# Reading a nanobody interface with a ubiquitin-like domain, swap by swap

The target is a ubiquitin-like domain-containing protein from Salmoninae, possibly just one domain of it: LGNIKISIVNGLRGEIMEIDVGHSEEEMNNTTVLQLKQKISQRLPGWDIDTLTMKYTYKTLEDSRLLSCYGIQDKSLIHLVLDKYRK

The starting binder is a nanobody (VHH): QVQLQESGGGLEQPGGSLRLSCATSGVIYIILESGWYRQAPGKQRELVATFASTGITNYADFVEGRFTISRDNAKNTVYLQMNGLRPEDTAVYYCHAFVEDRASRPLKLYWGQGTQVTVSS

A model of the two together, with the target as the first chain:
Amino acid sequence: LGNIKISIVNGLRGEIMEIDVGHSEEEMNNTTVLQLKQKISQRLPGWDIDTLTMKYTYKTLEDSRLLSCYGIQDKSLIHLVLDKYRK
Amino acid sequence: QVQLQESGGGLEQPGGSLRLSCATSGVIYIILESGWYRQAPGKQRELVATFASTGITNYADFVEGRFTISRDNAKNTVYLQMNGLRPEDTAVYYCHAFVEDRASRPLKLYWGQGTQVTVSS
């Protein structure tokens, strides 16, 4: 299997980034939402990981859940919401 | 180059209906996802609805079953049927398309210029 990548859209700016989540479906399926947030925060210096809310399908992604619990897979698009901008 | 054009906005009464359209043109390999965001005055853009290439649809919680997203593949057009309109639905609505314009990367996200929806109080 090739690299599994998830696209993250920052709806505020309309910008997209790709996050590499592993080299196999098994590695991706063992990745938590929190681990994904940590990878995202490395690309977004100054943003607090606790302010990141991610949505995939109509669901808010919970930190302790695996990505696979939401049906997230290669080429999935996740919508990033920053709680400090939604107040 | 992919271009998106929204239409169908306007002024409506509470409880009324509008149907937004988003026509996609340009060179496209595959649209992986189409969808709608909205932005009310003084607020950030927020996700409204998505339509995946698989046919799966998703809606923000505030939609509460009032809106339906659909796609006409022959016209490369995505629609948002908005029923039960409320004053808090007043916003500029932007469509987006998440596109793979070749079988390889990179993936691209395109936006329309927006269409105004106004629901009187």
């Amino acid at each position: 299997l090739g690299n599994i990548k998830i696209s993250i859209v920052n709806g505020l700016r309309g910008e997209i980034m790709e996050i590499d989540v592993g080299h196999s479906e098994e590695e991706m399926n063992n990745t938590t939402v929190l681990q994904l947030k940590q990878k995202i925060s490395q690309r977004l210096p100054g943003w607090d990981i606790d302010t990141l809310t991610m949505k995939y399908t109509y669901k808010t992604l919970e930190d302790s859940r695996l990505l696979s619990c939401y049906g997230i897979q290669d080429k999935s698009l996740i919508h990033l919401v920053l709680d400090k901008y939604r107040k | 180059q992919v271009q998106l054009q929204e239409s169908g906005g306007g002024l409506e009464q509470p409880g009324g209906s509008l149907r937004l359209s988003c026509a996609t043109s340009g060179v496209i390999y595959i649209i992986l996802e189409s969808g709608w965001y909205r932005q009310a005055p003084g607020k950030q853009r927020e996700l409204v609805a998505t339509f995946a290439s698989t046919g799966i649809t998703n809606y923000a919680d505030f939609v509460e079953g009032r809106f339906t997203i659909s796609r006409d593949n022959a016209k490369n057009t995505v629609y948002l049927q908005m029923n039960g309109l409320r004053p808090e639905d007043t916003a500029v609505y932007y469509c987006h398309a998440f596109v793979e314009d070749r079988a390889s990367r990179p993936l691209k996200l395109y936006w329309g210029q927006g269409t105004q929806v106004t629901v009187s109080s």

The site spans target strands carrying S7, V9, I16, L77 and H79. Around them lie a charged patch (K5, E18, D74, K75), a loop with G11 and L12, and another with Y56, T57 and Y58. Numbering is sequential along each chain and follows no antibody scheme.

Nothing here is measured in an experiment: structures and binding effects alike are computed predictions. Each variant is made from, and compared with, the best design so far, called the reference.

## L32N

What happens when L32 in the binder's CDR1 becomes asparagine?

The swap is expected to hurt. L32 only grazes target K75, and the variant cannot be placed reliably on the target, so the contacts do not explain the result. Leucine stays.

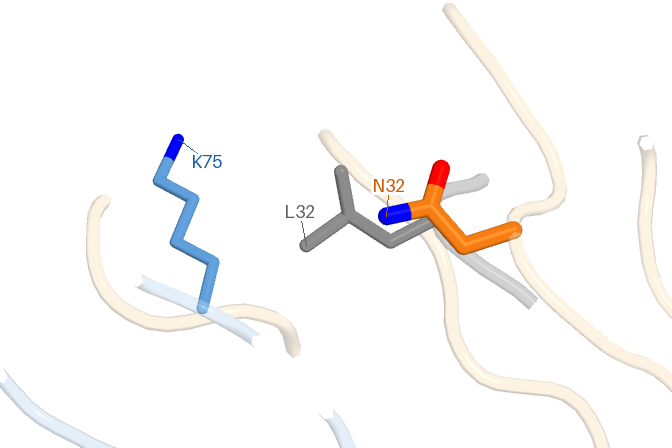
L32N beside target K75, with the old side chain gray, the new one orange and the target blue. In every panel, a dashed line is a polar contact in that particular model; the description keeps to bonds found in a majority of the models.

## R105G

How does the binder fare with glycine in place of R105 in CDR3?

It is a poorer predicted binder, and the swap is dropped. R105 rests against target K5 and forms salt bridges with E18 and D74. Glycine can form neither bridge, a plausible cost, although the variant has no dependable modelled position to confirm it.

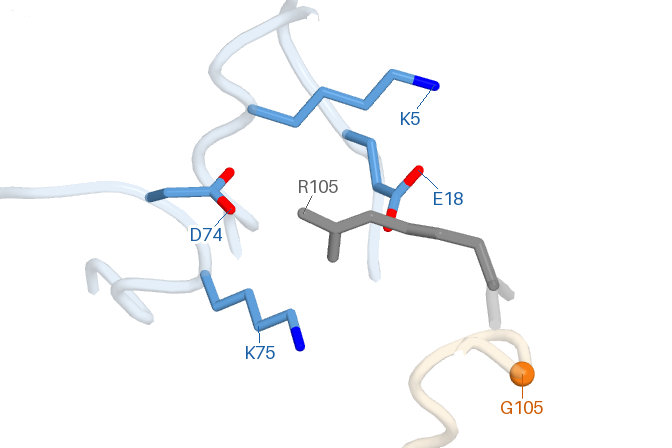
R105G laid onto the earlier design's pose, near target K5, E18, D74 and K75.

## L32W, N58Y and R105W

What comes of putting an aromatic residue in each CDR, through L32W, N58Y and R105W?

The combination is predicted to be deleterious and is set aside. It replaces a faint contact with target K75, the packing of binder N58 against target T57 and Y58, and the arginine behind the salt bridges. Where the new rings sit is uncertain, and no single swap can be blamed.

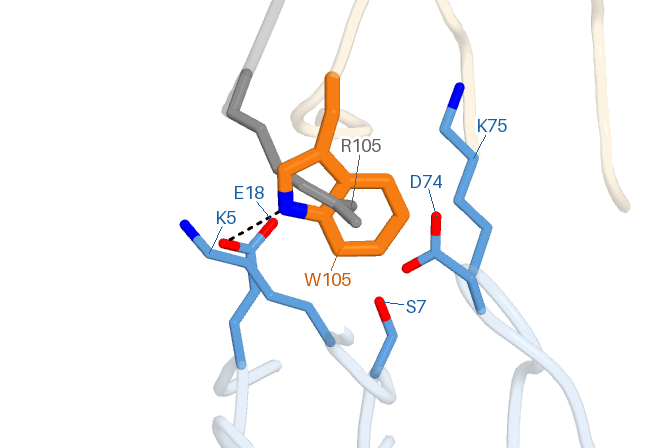
R105W with target K5, S7, E18, D74 and K75.

## H96Y

What does tyrosine do in place of H96, at the base of the binder's CDR3?

It is expected to help. Histidine hardly reaches target H79, whereas the longer tyrosine lies against it, which probably fills the interface better. The backbone of binder L107 also gains a hydrogen bond to target E18. H96Y enters the reference.

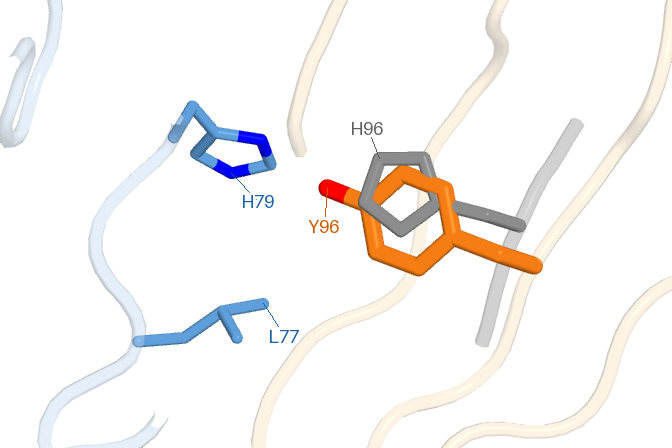
H96Y with target L77 and H79.

## N58G

What follows when N58 in the binder's CDR2 is cut back to glycine?

The variant is a better predicted binder and becomes the reference. Packing against target T57 and Y58 dwindles at this position, but binder I56 now meets T57. At target E18, a salt bridge from R105 forms again while the L107 hydrogen bond disappears. Removing a side chain may let CDR2 settle more comfortably against the target loop.

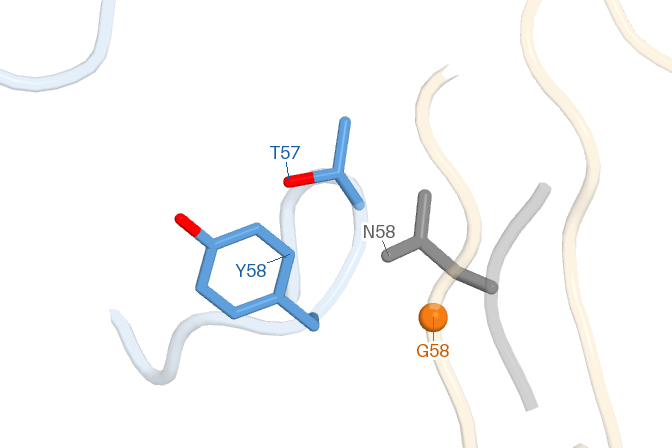
N58G with target T57 and Y58.

## Y96R

How does arginine compare with tyrosine at binder position 96?

It is predicted to be strongly deleterious, so Y96 stays. In the reference, tyrosine both packs against target H79 and hydrogen-bonds to it, while arginine keeps only the bond. Binder E33 also loses its hydrogen bond to H79, and framework Y37 trades target G11 and H79 for L12. Although binder L32 gains contact with K75, disturbing the cluster around H79 seems to matter more.

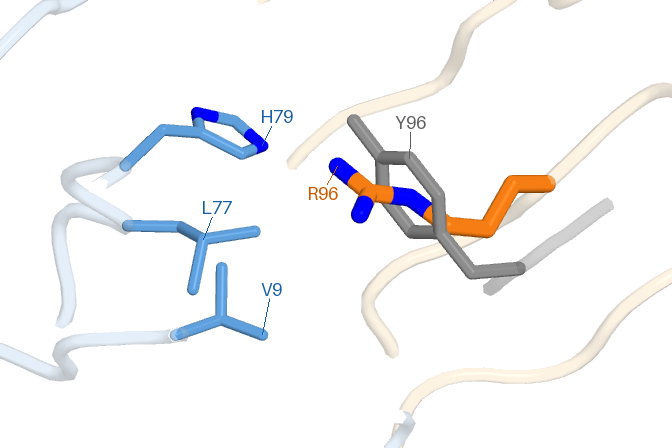
Y96R with target V9, L77 and H79.

## E100R

What is the effect of reversing the charge at CDR3 position 100?

The swap is expected to hurt badly and is not kept. Binder E100 forms a salt bridge with target K75, and arginine puts a positive charge beside that lysine instead. Repulsion replacing attraction is the likely cause. Binder R105 also lets go of target K5 and E18, and I56 leaves T57.

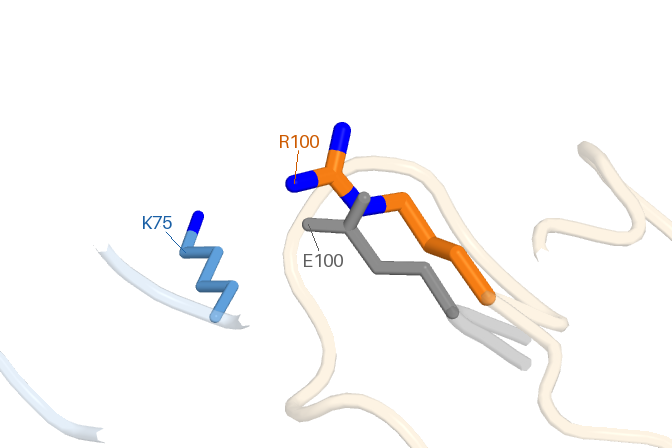
E100R with target K75.

## F98V

What if F98 in the binder's CDR3 becomes valine?

The result is a far poorer predicted binder, and F98 remains. The ring spans target S7, I16 and L77, whereas valine reaches only I16 and L77. Binder R105 also loses target K5 and E18, and L107 loses K75. Hydrophobicity alone appears insufficient: a broad side chain may both cover the strands and position the rest of CDR3.

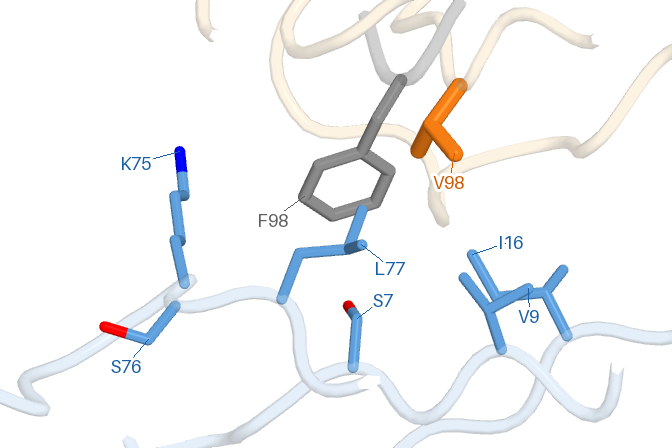
F98V among target residues including S7, I16 and L77.

## A52L

How does the design respond to leucine at A52 in CDR2?

This swap is predicted to be beneficial. Alanine makes no lasting contact, while leucine extends to target T57. The added packing apparently outweighs the loss of the salt bridge between binder R105 and target E18. A52L joins H96Y and N58G in the reference.

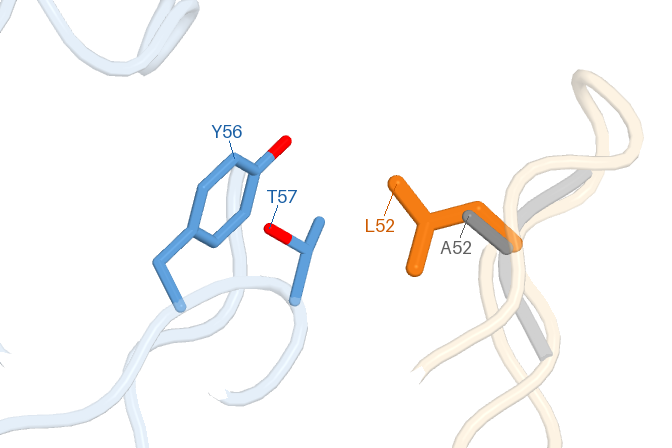
A52L with target Y56 and T57.

## R105G alongside A52L, N58G and H96Y

What does R105G do in the CDR3 of this reference?

Here it is predicted to be neutral, and the reference keeps arginine. R105 no longer holds the target consistently, nor does glycine. The same swap is expected to hurt in the starting design, where R105 has salt bridges to lose, which suggests that a residue's value depends on its current contacts.

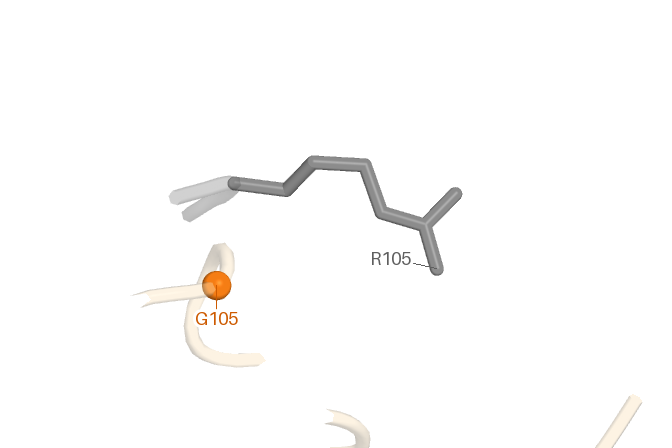
R105G, with no target residue near enough to be drawn.

## L109T

What happens with threonine in place of the binder's CDR3 residue L109?

Predicted binding becomes much poorer, so leucine stays. L109 lies on the hydrophobic pair of target V9 and I16. The shorter, more polar threonine merely brushes I16 and L77, probably leaving that patch poorly covered.

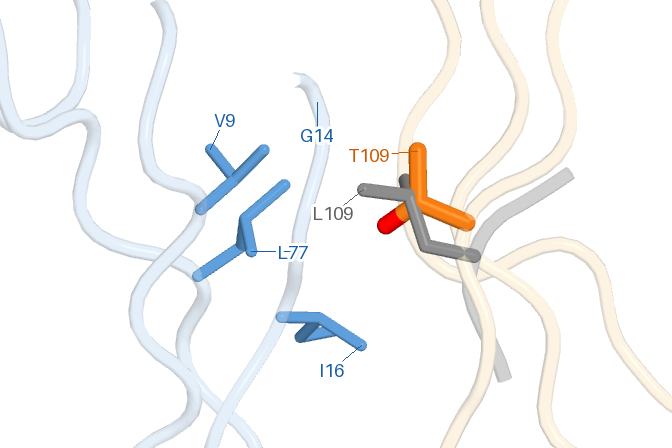
L109T with target V9, G14, I16 and L77.

## L109Q

And how does glutamine fare at the same position?

It too is expected to hurt greatly and is discarded. No trustworthy arrangement of the complex emerges, so its contacts are unknown. Glutamine has the length that threonine lacks, which suggests that target V9 and I16 call for a nonpolar partner as well as reach.

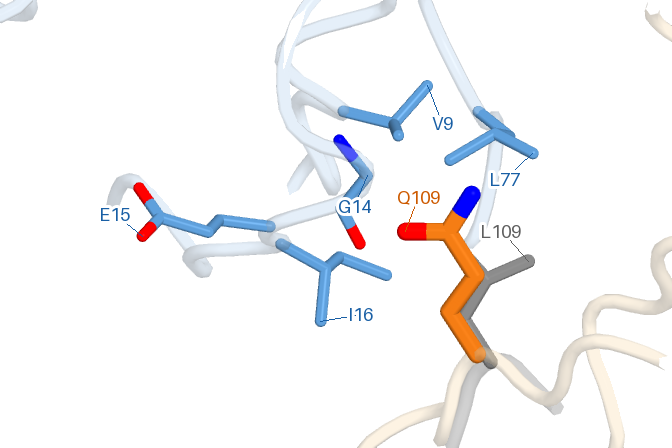
L109Q laid onto the earlier design's pose, near target V9, G14, E15, I16 and L77.

## L32F, G58R and F98W

What results from enlarging a side chain in each CDR, with L32F, G58R and F98W?

The variant is a far poorer predicted binder, and none of the swaps is kept. Binder F32 firms up a light contact with target K75. R58 packs against target T57 and Y58, which glycine only skims, and hydrogen-bonds to the T57 backbone. W98 keeps the phenylalanine's partners and adds a hydrogen bond to the K75 backbone, while binder I56 loses T57. These mostly richer contacts do not explain the outcome or identify a culprit.

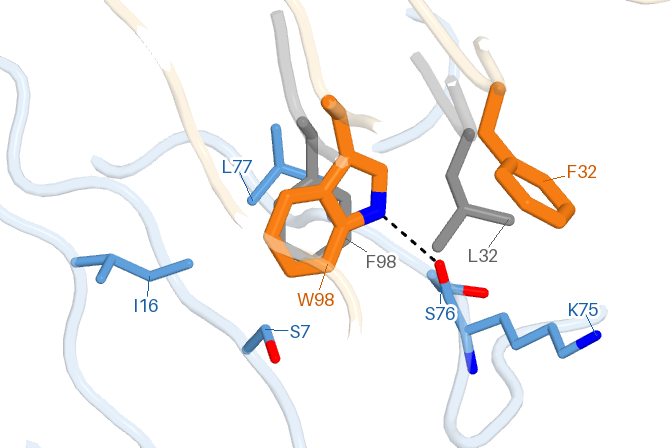
F98W and L32F with target S7, I16, K75, S76 and L77.

## P106D

What does aspartate do in place of P106 in the binder's CDR3?

It is expected to make little difference, and proline stays. P106 only skims target E18, and aspartate finds no regular partner, so the position seems peripheral. Framework Q44 loses its contact with target L82 at no evident cost.

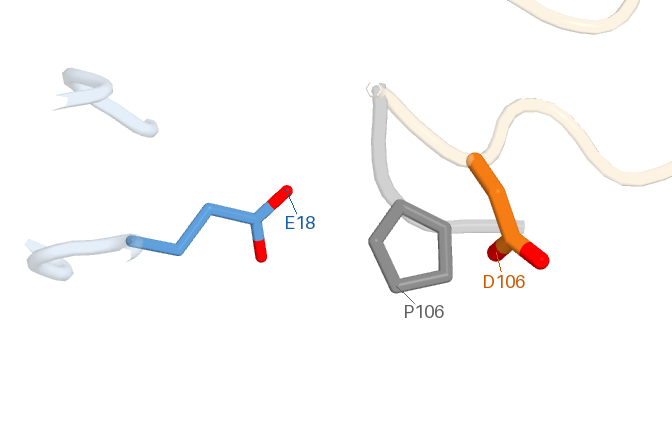
P106D with target E18.

## Y96W

How does tryptophan compare with tyrosine at binder position 96?

The swap is predicted to be deleterious, leaving Y96 in place. Tryptophan packs against target L77 and H79 but lacks tyrosine's hydrogen bond to H79, and binder I56 loses target T57. Taken with histidine and arginine, this suggests that the position is best served by packing and hydrogen bonding together.

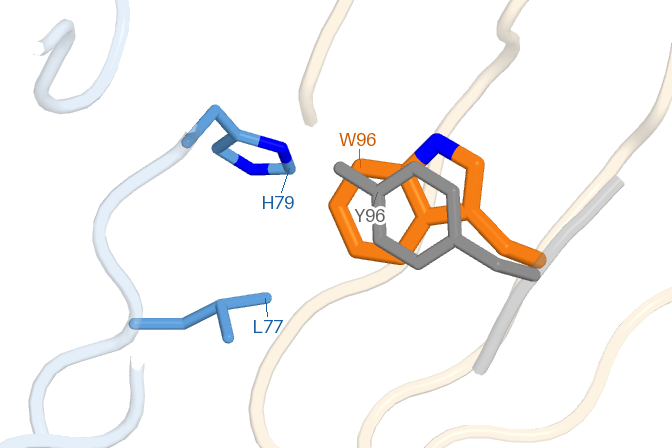
Y96W with target L77 and H79.

## I30R, L32I and D101L

What is the joint effect of I30R and L32I in CDR1 and D101L in CDR3?

Together they are expected to help, and all three enter the reference. Binder I32 packs against target K75, which leucine only grazes. R30 brings a like charge near K75, where I30 has no stable contact, and position 101 has no steady partner before or after.

Elsewhere, binder L52 gains target Y56, Y96 gains L77, and S104 hydrogen-bonds to K75. A broadly closer fit may be responsible, but the credit cannot be divided among the swaps.

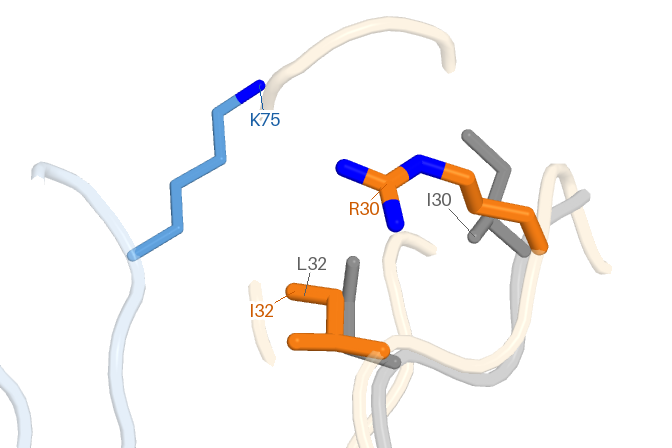
L32I and I30R with target K75.

## T50W

What if T50 in the binder's CDR2 becomes tryptophan?

The swap is predicted to be highly deleterious, and threonine is retained. T50 lightly touches target T57, Y58 and H79. Tryptophan presses against T57 and Y58, but binder I32 loses target K75, E33 loses L77, and framework L47 loses Y58. The bulky ring may wedge the surfaces apart.

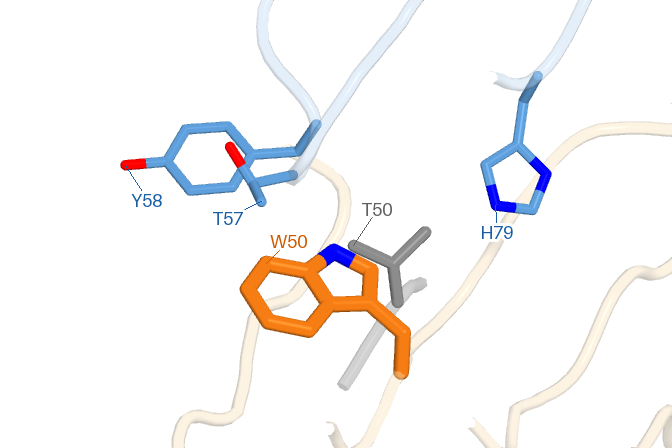
T50W with target T57, Y58 and H79.

## R30A

What follows from trimming R30 in the binder's CDR1 to alanine?

The change is predicted to be neutral, so the reference keeps R30. Alanine removes the like charge near target K75 and makes no lasting contact of its own. Arginine thus seems neither a serious liability nor necessary for the gain made by I30R, L32I and D101L together.

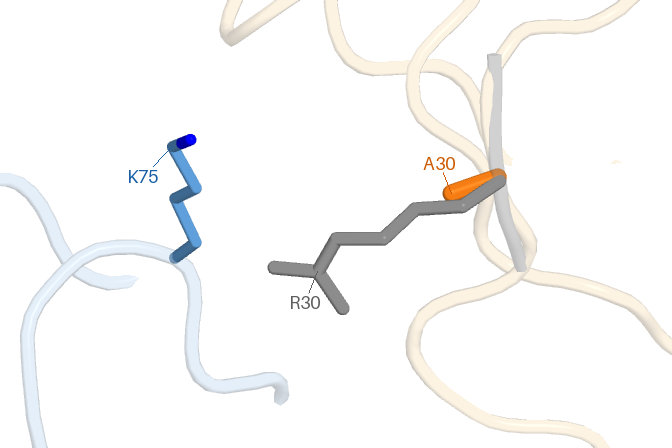
R30A with target K75.

## The resulting design

The best design overall carries I30R, L32I, A52L, N58G, H96Y and D101L. It is a far better predicted binder than the start, with a confidently modelled interface.

Its sequence is: QVQLQESGGGLEQPGGSLRLSCATSGVIYRIIESGWYRQAPGKQRELVATFLSTGITGYADFVEGRFTISRDNAKNTVYLQMNGLRPEDTAVYYCYAFVELRASRPLKLYWGQGTQVTVSS

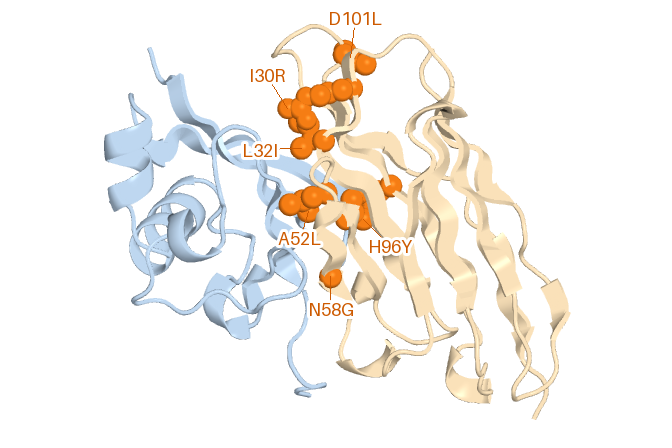
The whole final complex, with the target pale blue, the binder pale orange and the side chains that differ from the start as orange spheres.

## What this target wants from a binder

On the target's strands, the predictions favor well-fitted nonpolar cover: a phenylalanine at binder position 98 over S7, I16 and L77, and a leucine at 109 over V9 and I16. At 96 they favor tyrosine, which both packs against target H79 and hydrogen-bonds to it. Binder E33, Y37 and L47 also surround H79, and W111 bonds to the backbone of target G14, though none of these is varied directly.

Target K75 is best met by an acidic residue at binder position 100, with I32, S104 and L107 around it. Binder R105 bridges to target E18 and D74 in the final model, but its contacts and predicted value shift between designs. At the target's Y56 to Y58 loop, the predictions favor leucine's reach at binder position 52, glycine at 58 and a small residue such as threonine at 50.

They disfavor polar residues at 109, a small side chain at 98, arginine or tryptophan at 96, a positive charge at 100, asparagine at 32 and tryptophan at 50. Extra contacts from a larger side chain do not guarantee better predicted binding, especially when other residues lose theirs.